Nanobody edits against a DUF4926 domain

The target was the DUF4926 domain-containing protein from Eubacteriales.

Target sequence: MIIENPEIYFGKKIKVFSTSGRMTIGELYGYDYDFDDDGNEFLEFDVENENGLLIGFTEDEIKRIEIVGGRE

Starting nanobody, numbered sequentially rather than by an antibody scheme: QVQLQESGGGLVQAGGSLRLSCAASRSIDSLASMNWYRQPPGMQRELVATILFNGSTNYADSVKGRFTISRDRARNTVYLQMNSLKPEDTGVYYCNAVRIYGDGGRTYDYWGQGTQVTVSS

Modelled complex:
């Protein structure tokens, strides 16, 4: 998935559906940009799941993101 | 990618205390967990204590009530406070950091070189 505006997910509870068919639910802790071996920029998400583990996702590992009822 | 350096080991009398430190070369805010393992003489390495990203801690039964894992995020350092030491606590203590990708599909472990703890009777 290409993510053009990652900041919209900050402070929100999200479901991240991976390309493997698995789903992670948690809060977006942060994101950063990195580079592959060919020099292409890609986005990396860090999500704190409900068990307190930080799970990293690259853009190409993400099929879909859903916002779940925010923390407003 | 993450380099870990343990310190604070040494020789101590039974009933004594030591504090181990593990300095990380990068921010620990990107890590799923940090852990202490130990390897007693002639035995396999065993998990001693865990601190998760959210600050939750877990301990091996053999050290509960005597050991405390903590961290200082500003210094990228994790500590193991070891009180009421026993000869059976003797071993090499290793710092371990874990980064997890893809809902647990890819796990990266980083290890320090270890620090010797010797508890004499």
């Amino acid at each position: 998935m290409i993510i053009e505006n990652p900041e919209i997910y900050f402070g929100k509870k999200i479901k991240v559906f991976s390309t493997s068919g698995r789903m992670t639910i948690g809060e977006l802790y942060g994101y950063d940009y990195d580079f592959d071996d060919d020099g292409n920029e890609f986005l990396e998400f860090d999500v704190e799941n409900e068990n307190g583990l930080l799970i990293g996702f690259t853009e190409d590992e993400i099929k879909r993101i859903e916002i779940v009822g925010g923390r407003e | 990618q993450v380099q870990l350096q343990e310190s604070g080991g040494g020789l101590v009398q039974a009933g004594g205390s030591l504090r181990l430190s593990c300095a990380a070369s990068r921010s620990i805010d990107s890590l799923a967990s940090m852990n202490w393992y130990r390897q007693p003489p002639g035995m396999q390495r065993e998990l001693v204590a865990t601190i998760l990203f959210n600050g939750s801690t877990n301990y091996a039964d053999s050290v509960k009530g005597r050991f405390t894992i903590s961290r200082d995020r500003a210094r990228n350092t994790v500590y193991l406070q070891m009180n009421s030491l026993k000869p059976e606590d003797t071993g090499v203590y290793y710092c371990n950091a874990v980064r997890i990708y893809g809902d647990g599909g890819r796990t990266y472990d980083y290890w320090g070189q270890g620090t010797q703890v010797t508890v004499s009777s």

Every structure and outcome here came from comparing computer-predicted complexes, and none was measured.

Mutant 1. We began in the binder's CDR1 with D29E. The starting design had no reliable placement on the target, so Asp29 had no known partners. With D29E, predicted binding held steady. Glu29 hydrogen-bonded to the target's Tyr29, but that brought no clear benefit, and the starting design remained the running best.

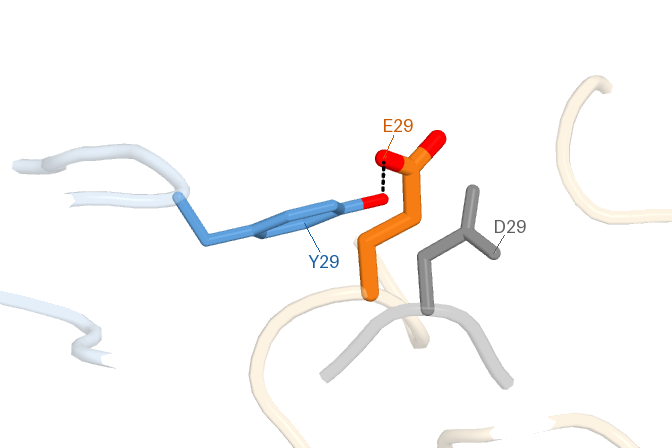
D29E beside target Tyr29, with the old side chain in gray, the new one in orange and target residues in blue. The close-ups each come from a single predicted structure, whose polar contacts are dashed; the text counts only contacts that most of the models share.

Mutant 2. Next came S30K in CDR1 with I100V, Y101D and D103E in CDR3, again at positions without established contacts. Scored against the target, this mutant showed a loss in predicted affinity and was dropped. It too lacked a dependable pose, so contacts could not explain the loss.

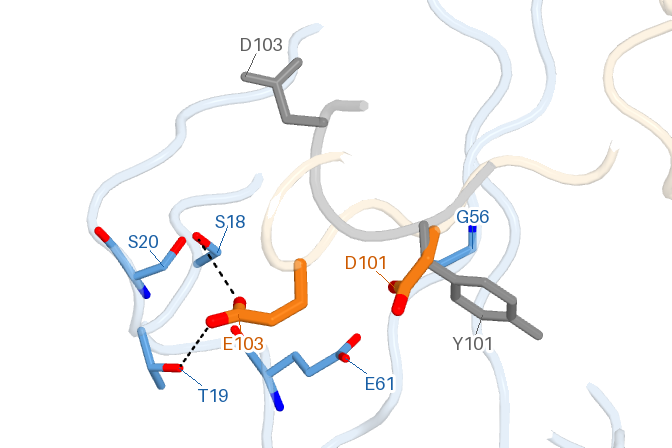
D103E and Y101D near target Ser18, Thr19, Ser20, Gly56 and Glu61, with the old binder laid onto the new pose.

Mutant 3. F53Y added a hydroxyl to a CDR2 ring whose partners were still unknown. Next to the running best, the F53Y mutant was predicted to bind better, and we carried it forward. The complex now had a credible pose, with Tyr53 resting against the target's Gly52 and Leu53. The hydroxyl may have helped settle the ring at this strand, although those contacts did not show how.

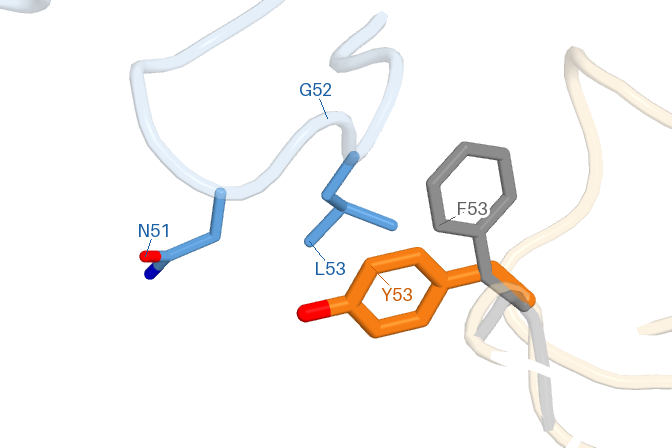
F53Y near target Asn51, Gly52 and Leu53, with the old binder laid onto the new pose.

Mutant 4. Y53R replaced that ring, and Y110L replaced a CDR3 tyrosine that only grazed the target's Asp34. Relative to the running best, the pair was expected to bind far worse, and we discarded it. The pose became uncertain. Losing the flat ring at 53 was the likelier cause, though neither edit was tested alone.

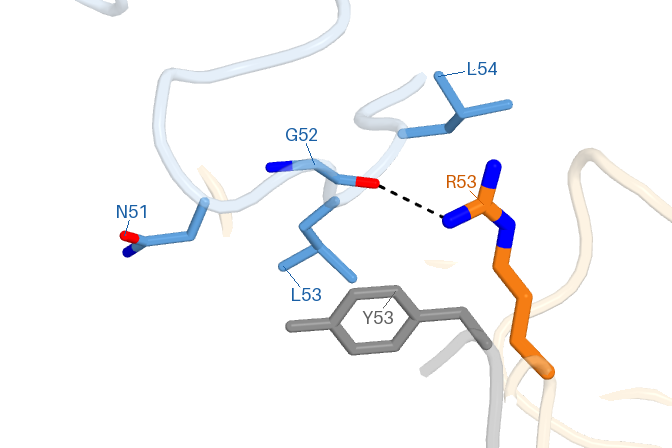
Y53R beside target Asn51, Gly52, Leu53 and Leu54.

Mutant 5. This mutant combined Y53V, R99K, I100V and Y110H. Besides the two tyrosines, it altered CDR3's Arg99, which formed salt bridges with target Glu44 and Asp46, and Ile100, whose backbone hydrogen-bonded to that of target Gly56. With these edits, predicted binding weakened, and none was kept. No trustworthy pose emerged. Valine may have been too small to stand in for Tyr53, but the four effects could not be separated.

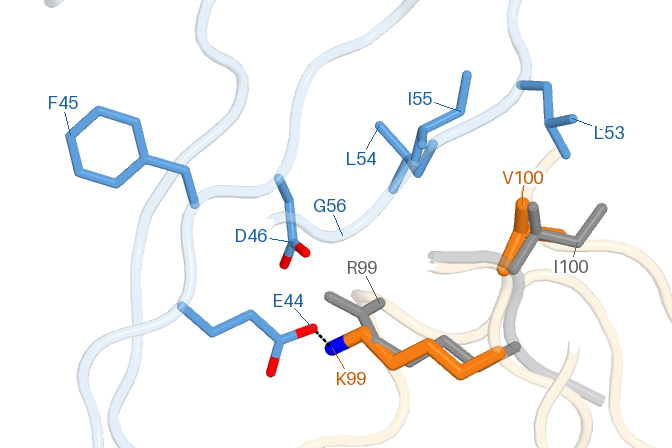
R99K and I100V near target Glu44, Asp46 and the stretch from Leu53 to Gly56.

Mutant 6. D29R reversed the charge of the binder's Asp29, which in the running best hydrogen-bonded to target Tyr29. The computed result was essentially no change in affinity, so Asp29 stayed. Arg29 merely brushed target Tyr29 and Leu54, while the binder's Ile100 gained contact with target Ile55. Since acidic and basic residues fared alike, charge here seemed to matter little.

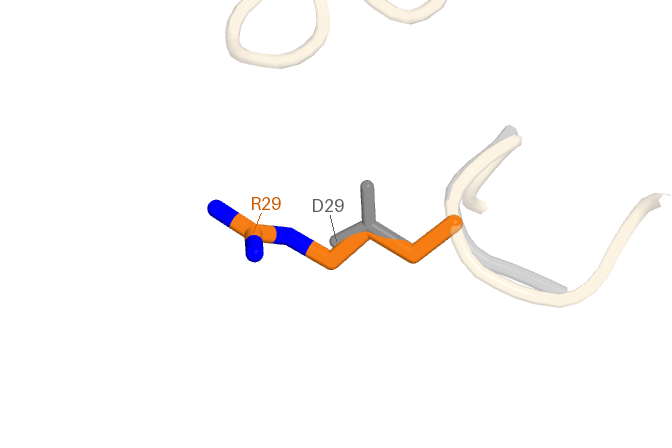
D29R, with the old binder laid onto the new pose and no target residue close enough to draw.

Mutant 7. R99K and Y101W both lay in CDR3. Arg99 paired with target Glu44 and Asp46, while Tyr101 hydrogen-bonded to Glu44 and lay against it, Gly56 and Thr58. The mutant was predicted to bind better than the running best and took its place. Lys99 kept both salt bridges, and Trp101 gave up the hydrogen bond but extended its reach to target Phe57. Elsewhere, the binder's Arg26 switched its salt bridge from Glu44 to Asp34, and its Asp29 lost the bond to target Tyr29. Its Tyr53 now leaned on Tyr29 and hydrogen-bonded to Glu48. The broader indole ring plausibly helped, but the gain belonged to the pair and the accompanying rearrangement.

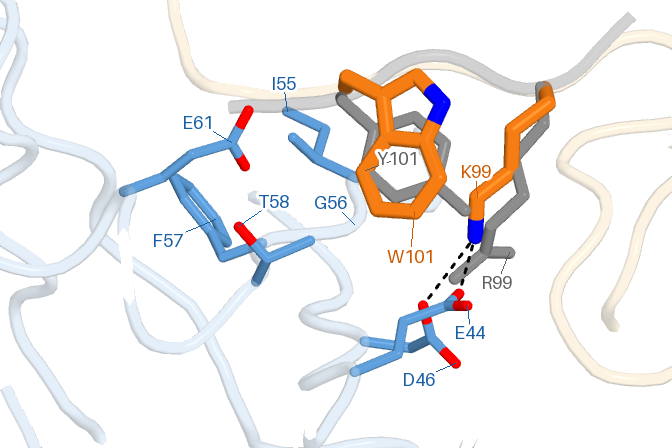
Y101W and R99K near target Glu44, Asp46, Gly56, Phe57 and Thr58.

Mutant 8. G105F put a ring on a CDR3 glycine that had only fleeting contact with target Arg22. Relative to the running best, it was expected to bind about the same, and it was not adopted. Phe105 nestled against target Arg22 and Ile55. Aromatic rings often suit arginine and aliphatic neighbors, but the added contact was evidently not enough by itself.

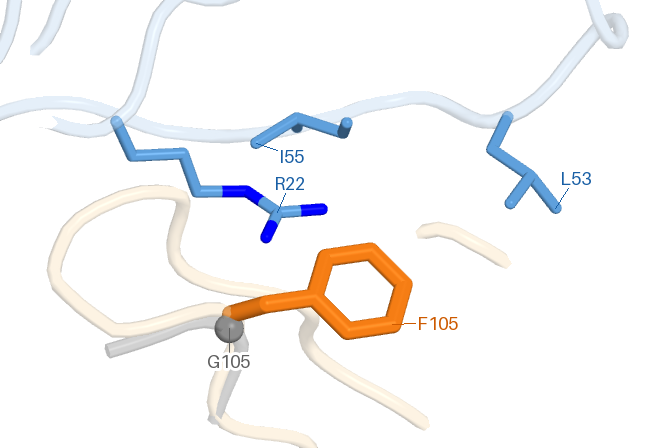
G105F beside target Arg22, Leu53 and Ile55.

Mutant 9. G104V and R106A flanked that position. Gly104 skimmed target Arg22, and Arg106 had no lasting partner. With both edits, modelled binding held steady, and the running best stood. Val104 only grazed target Ser20 and Arg22, and Ala106 engaged nothing, suggesting that both sat at the margin of the interface.

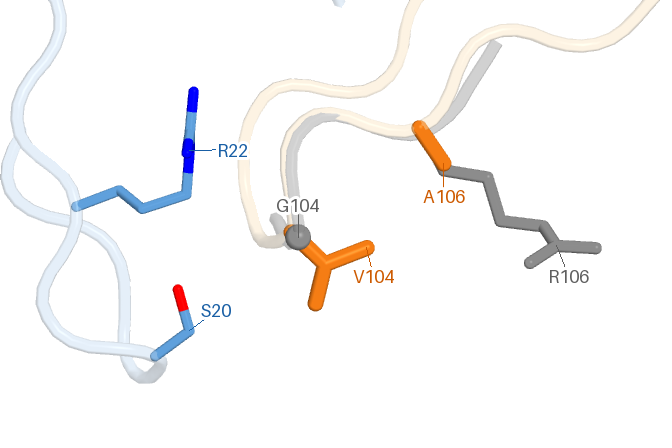
G104V and R106A near target Ser20 and Arg22.

Mutant 10. I100Y, W101F, G102F and D103H rewrote the middle of CDR3. Ile100 lay against target Leu53 and Ile55, Trp101 covered Glu44 and Gly56 through Thr58, and Asp103 hydrogen-bonded to Ser20. The backbones of Ile100 and Gly102 both bonded to that of target Gly56. The prediction was a large loss in affinity, and we set the mutant aside. It could not be placed reliably. Such backbone pairing needs a close approach, which new rings at 100 and 102 may have obstructed.

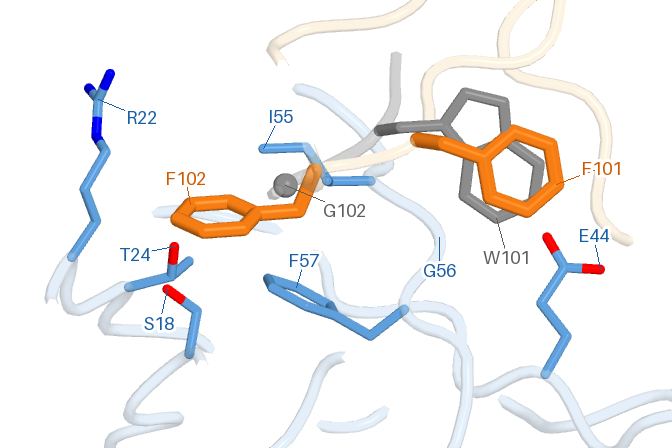
W101F and G102F near target Arg22, Glu44, Ile55, Gly56 and Phe57.

Mutant 11. Here the edits were Y53V, K99Y, W101N and G105Y. Tyr53 by now touched target Tyr29, Glu48, Gly52 and Leu54, with hydrogen bonds to all but Leu54. Lys99 held the acidic pair, Trp101 covered the strand around Phe57, and Gly105 skimmed Arg22. Next to the running best, this mutant was predicted to bind far worse and was rejected. Its pose was unresolved, plausibly because two large rings and a charge partner had been removed together.

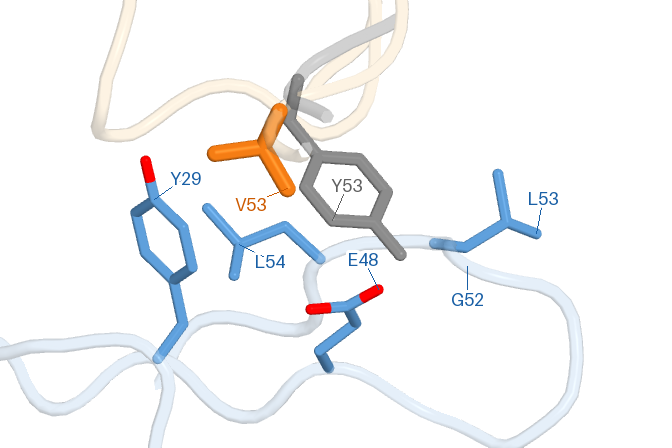
Y53V near target Tyr29, Glu48, Gly52, Leu53 and Leu54.

Mutant 12. Y53N, K99N and W101S put small polar residues at three of those same positions, and G102Y enlarged the glycine paired with target Gly56. Relative to the running best, the mutant was expected to bind much more weakly, and it went no further. Again no convincing pose appeared. Short neutral side chains probably could not replace the rings' surface or the lysine's charge, and Tyr102 may have added crowding.

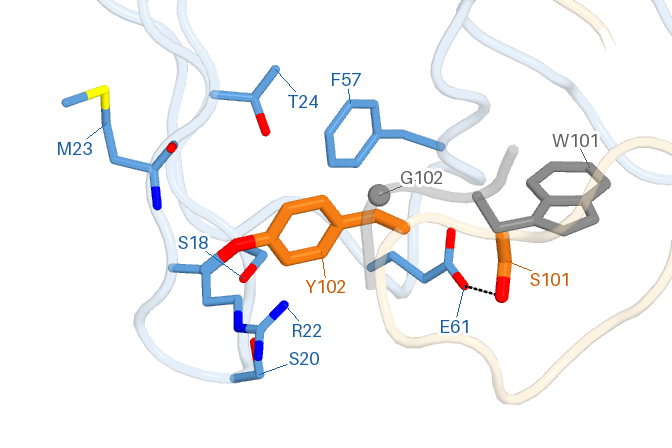
G102Y and W101S near target Ser18, Ser20, Arg22, Phe57 and Glu61.

Mutant 13. D29S in CDR1 joined G104V, G105F and D109N in CDR3. Asp29 now only brushed target Tyr29 and Leu54, both glycines skimmed Arg22, and Asp109 had no steady partner. With these edits, predicted binding improved, and all four entered the running best. Ser29 and Val104 made only light contact, Asn109 made nothing persistent, and Phe105 again met target Arg22 and Ile55. The binder's Asp103 gained hydrogen bonds to target Ser18 and Thr19. Since G104V and G105F had each appeared in a neutral mutant, the benefit may have come from their combination, or from shedding two negative charges against an acidic target.

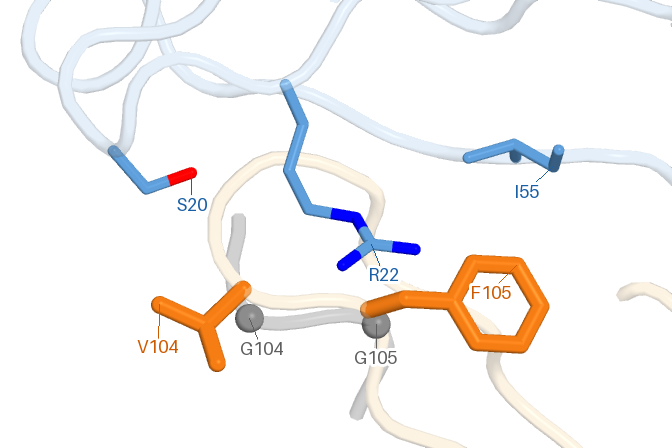
G105F and G104V near target Ser20, Arg22 and Ile55.

Mutant 14. We then had S30F in CDR1, S56R in CDR2, and R106A and T107I in CDR3. Ser30 lightly touched target Glu44, Asp46 and Leu54, while the other three had no stable contacts. The mutant showed a gain in computed affinity and became the running best. Phe30 spread across the target strand from Tyr29 to Asp32 and also reached Asp46 and Leu54. Target Gly30, lacking a side chain, presumably left room for a ring to lie flat. The other new residues still had no steady partners, making Phe30 the likeliest contributor, though it was not isolated.

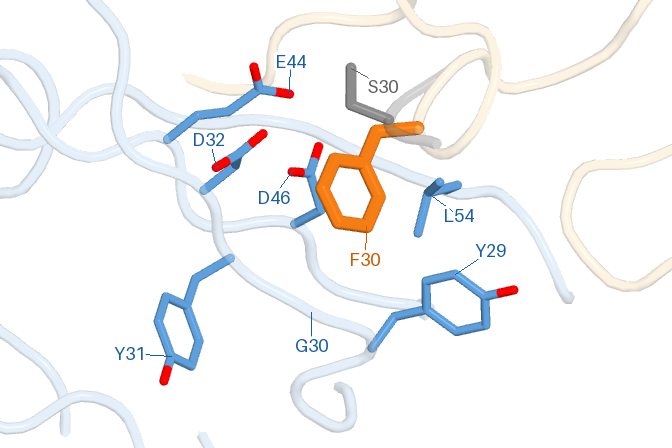
S30F near target Tyr29, Gly30, Tyr31, Asp32, Asp46 and Leu54.

Mutant 15. F30S took that ring back off the strand, and F105I replaced the ring resting on target Arg22. Next to the running best, this mutant was predicted to bind far worse, so both phenylalanines stayed. Ser30 returned to glancing contacts with target Glu44, Asp46 and Leu54, whereas Ile105 still lay against Arg22. That pointed to position 30 as the probable source of the loss.

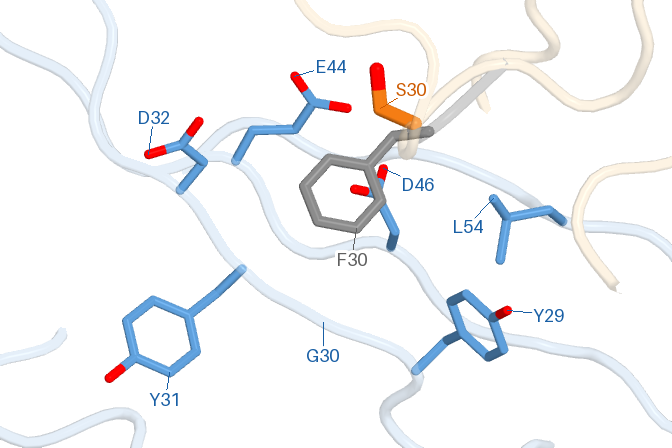
F30S near target Tyr29 through Asp32, Glu44, Asp46 and Leu54.

Mutant 16. K99M swapped the lysine bridging target Glu44 and Asp46 for an uncharged side chain of similar length. Relative to the running best, it was expected to bind far worse, and we kept the lysine. Met99 found no lasting partner, and renewed contact between the binder's Phe105 and target Ile55 did not compensate. As a lone edit, this was our clearest evidence that the acidic pair called for a positive charge.

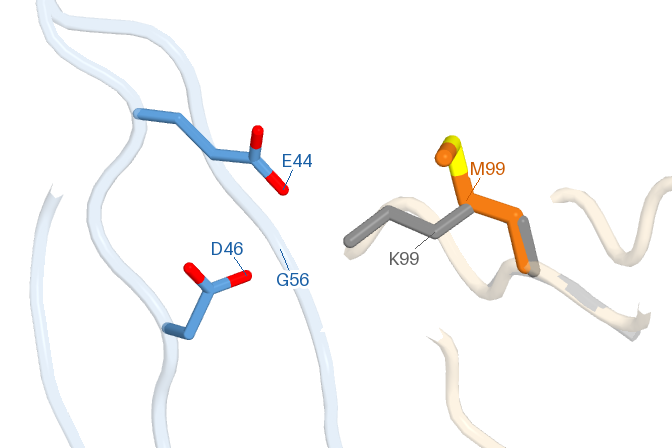
K99M near target Glu44, Asp46 and Gly56.

Mutant 17. F30I and Y53H changed the ring spanning target Tyr29 to Asp32 and the ring seated among Tyr29, Glu48 and Gly52 to Leu54. With these edits, predicted binding weakened sharply, and neither was retained. Ile30 touched only Asp46. His53 preserved most of the tyrosine's contacts, including the hydrogen bond to Glu48, but lost hold of Gly52. Hydrophobicity alone seemed insufficient at 30, though the smaller ring at 53 may have shared the blame.

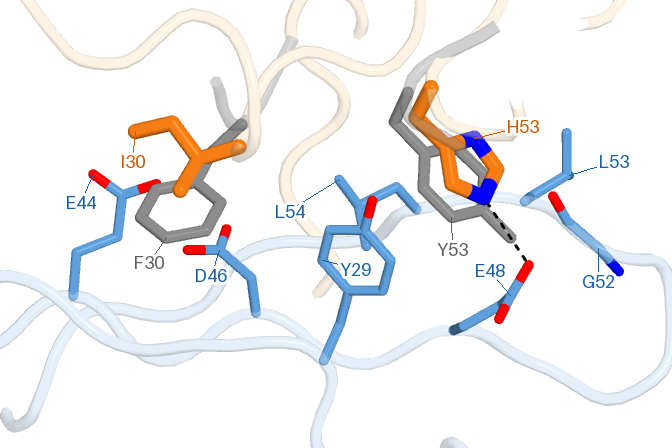
Y53H and F30I near target Tyr29, Asp46, Glu48, Gly52, Leu53 and Leu54.

Mutant 18. F30Y, W101F and F105W exchanged one aromatic for another at the target's Gly30 strand, Phe57 strand and Arg22, respectively. L31Q altered a CDR1 leucine that grazed target Leu54. The computed outcome was a large loss in affinity, and the running best was unchanged. With no dependable pose, we could not trace the cause, but the rings may not have been freely interchangeable.

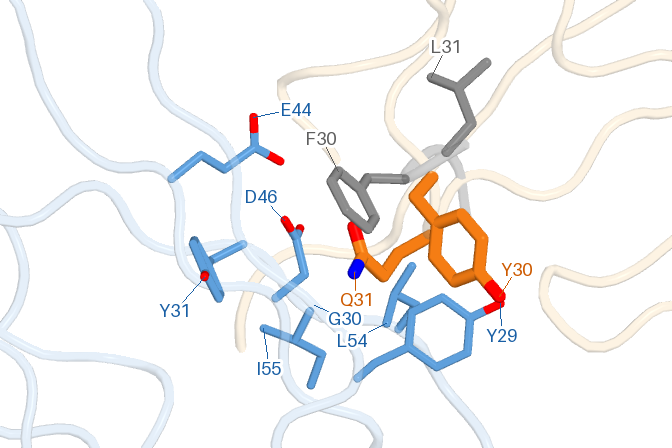
F30Y and L31Q near target Tyr29, Gly30, Tyr31, Asp46 and Leu54, with the mutant laid onto the earlier design's pose.

Mutant 19. A32N changed a CDR1 alanine in slight contact with target Leu54. Next to the running best, it was predicted to bind about equally well and was not carried forward. Asn32 hydrogen-bonded to the backbone of Leu54, a bond that perhaps only repaid the cost of taking an amide out of water.

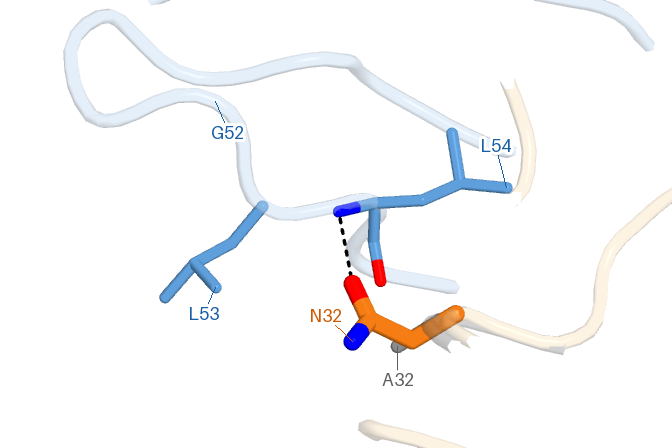
A32N beside target Gly52, Leu53 and Leu54.

The best design overall was mutant 14, with a confidently modelled interface and far better predicted binding than the start. It carried D29S, S30F, F53Y, S56R, R99K, Y101W, G104V, G105F, R106A, T107I and D109N.

Its sequence was: QVQLQESGGGLVQAGGSLRLSCAASRSISFLASMNWYRQPPGMQRELVATILYNGRTNYADSVKGRFTISRDRARNTVYLQMNSLKPEDTGVYYCNAVKIWGDVFAIYNYWGQGTQVTVSS

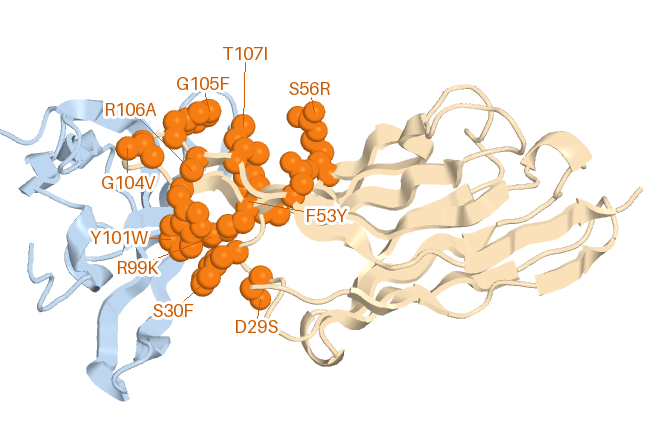
The whole final complex, with the target in pale blue, the binder in pale orange and side chains that differ from the start as orange spheres.

So what did this target want? The predictions favored three aromatic side chains on the binder: phenylalanine at 30 across the target's Tyr29 to Asp32 strand, tyrosine at 53 beside Glu48 and Gly52, and tryptophan at 101 over Gly56 to Thr58. They favored a positive charge at 99, facing target Glu44 and Asp46. The binder's Ile100 and Gly102 supplied backbone pairing with target Gly56. Around this core, its Arg26 paired with Asp34, its Phe105 rested on Arg22, and its Asp103 hydrogen-bonded to Ser18 through Ser20 despite the like charge of nearby Glu61.

The predictions argued most directly against neutralizing position 99. They also disfavored shrinking the rings at 30, 53 and 101 or adding bulk at 102, although that evidence came from combined edits. Binder positions 29, 32, 104 and 106 looked more tolerant, and an extra hydrogen bond or contact at the margins was not, by itself, enough to improve predicted binding.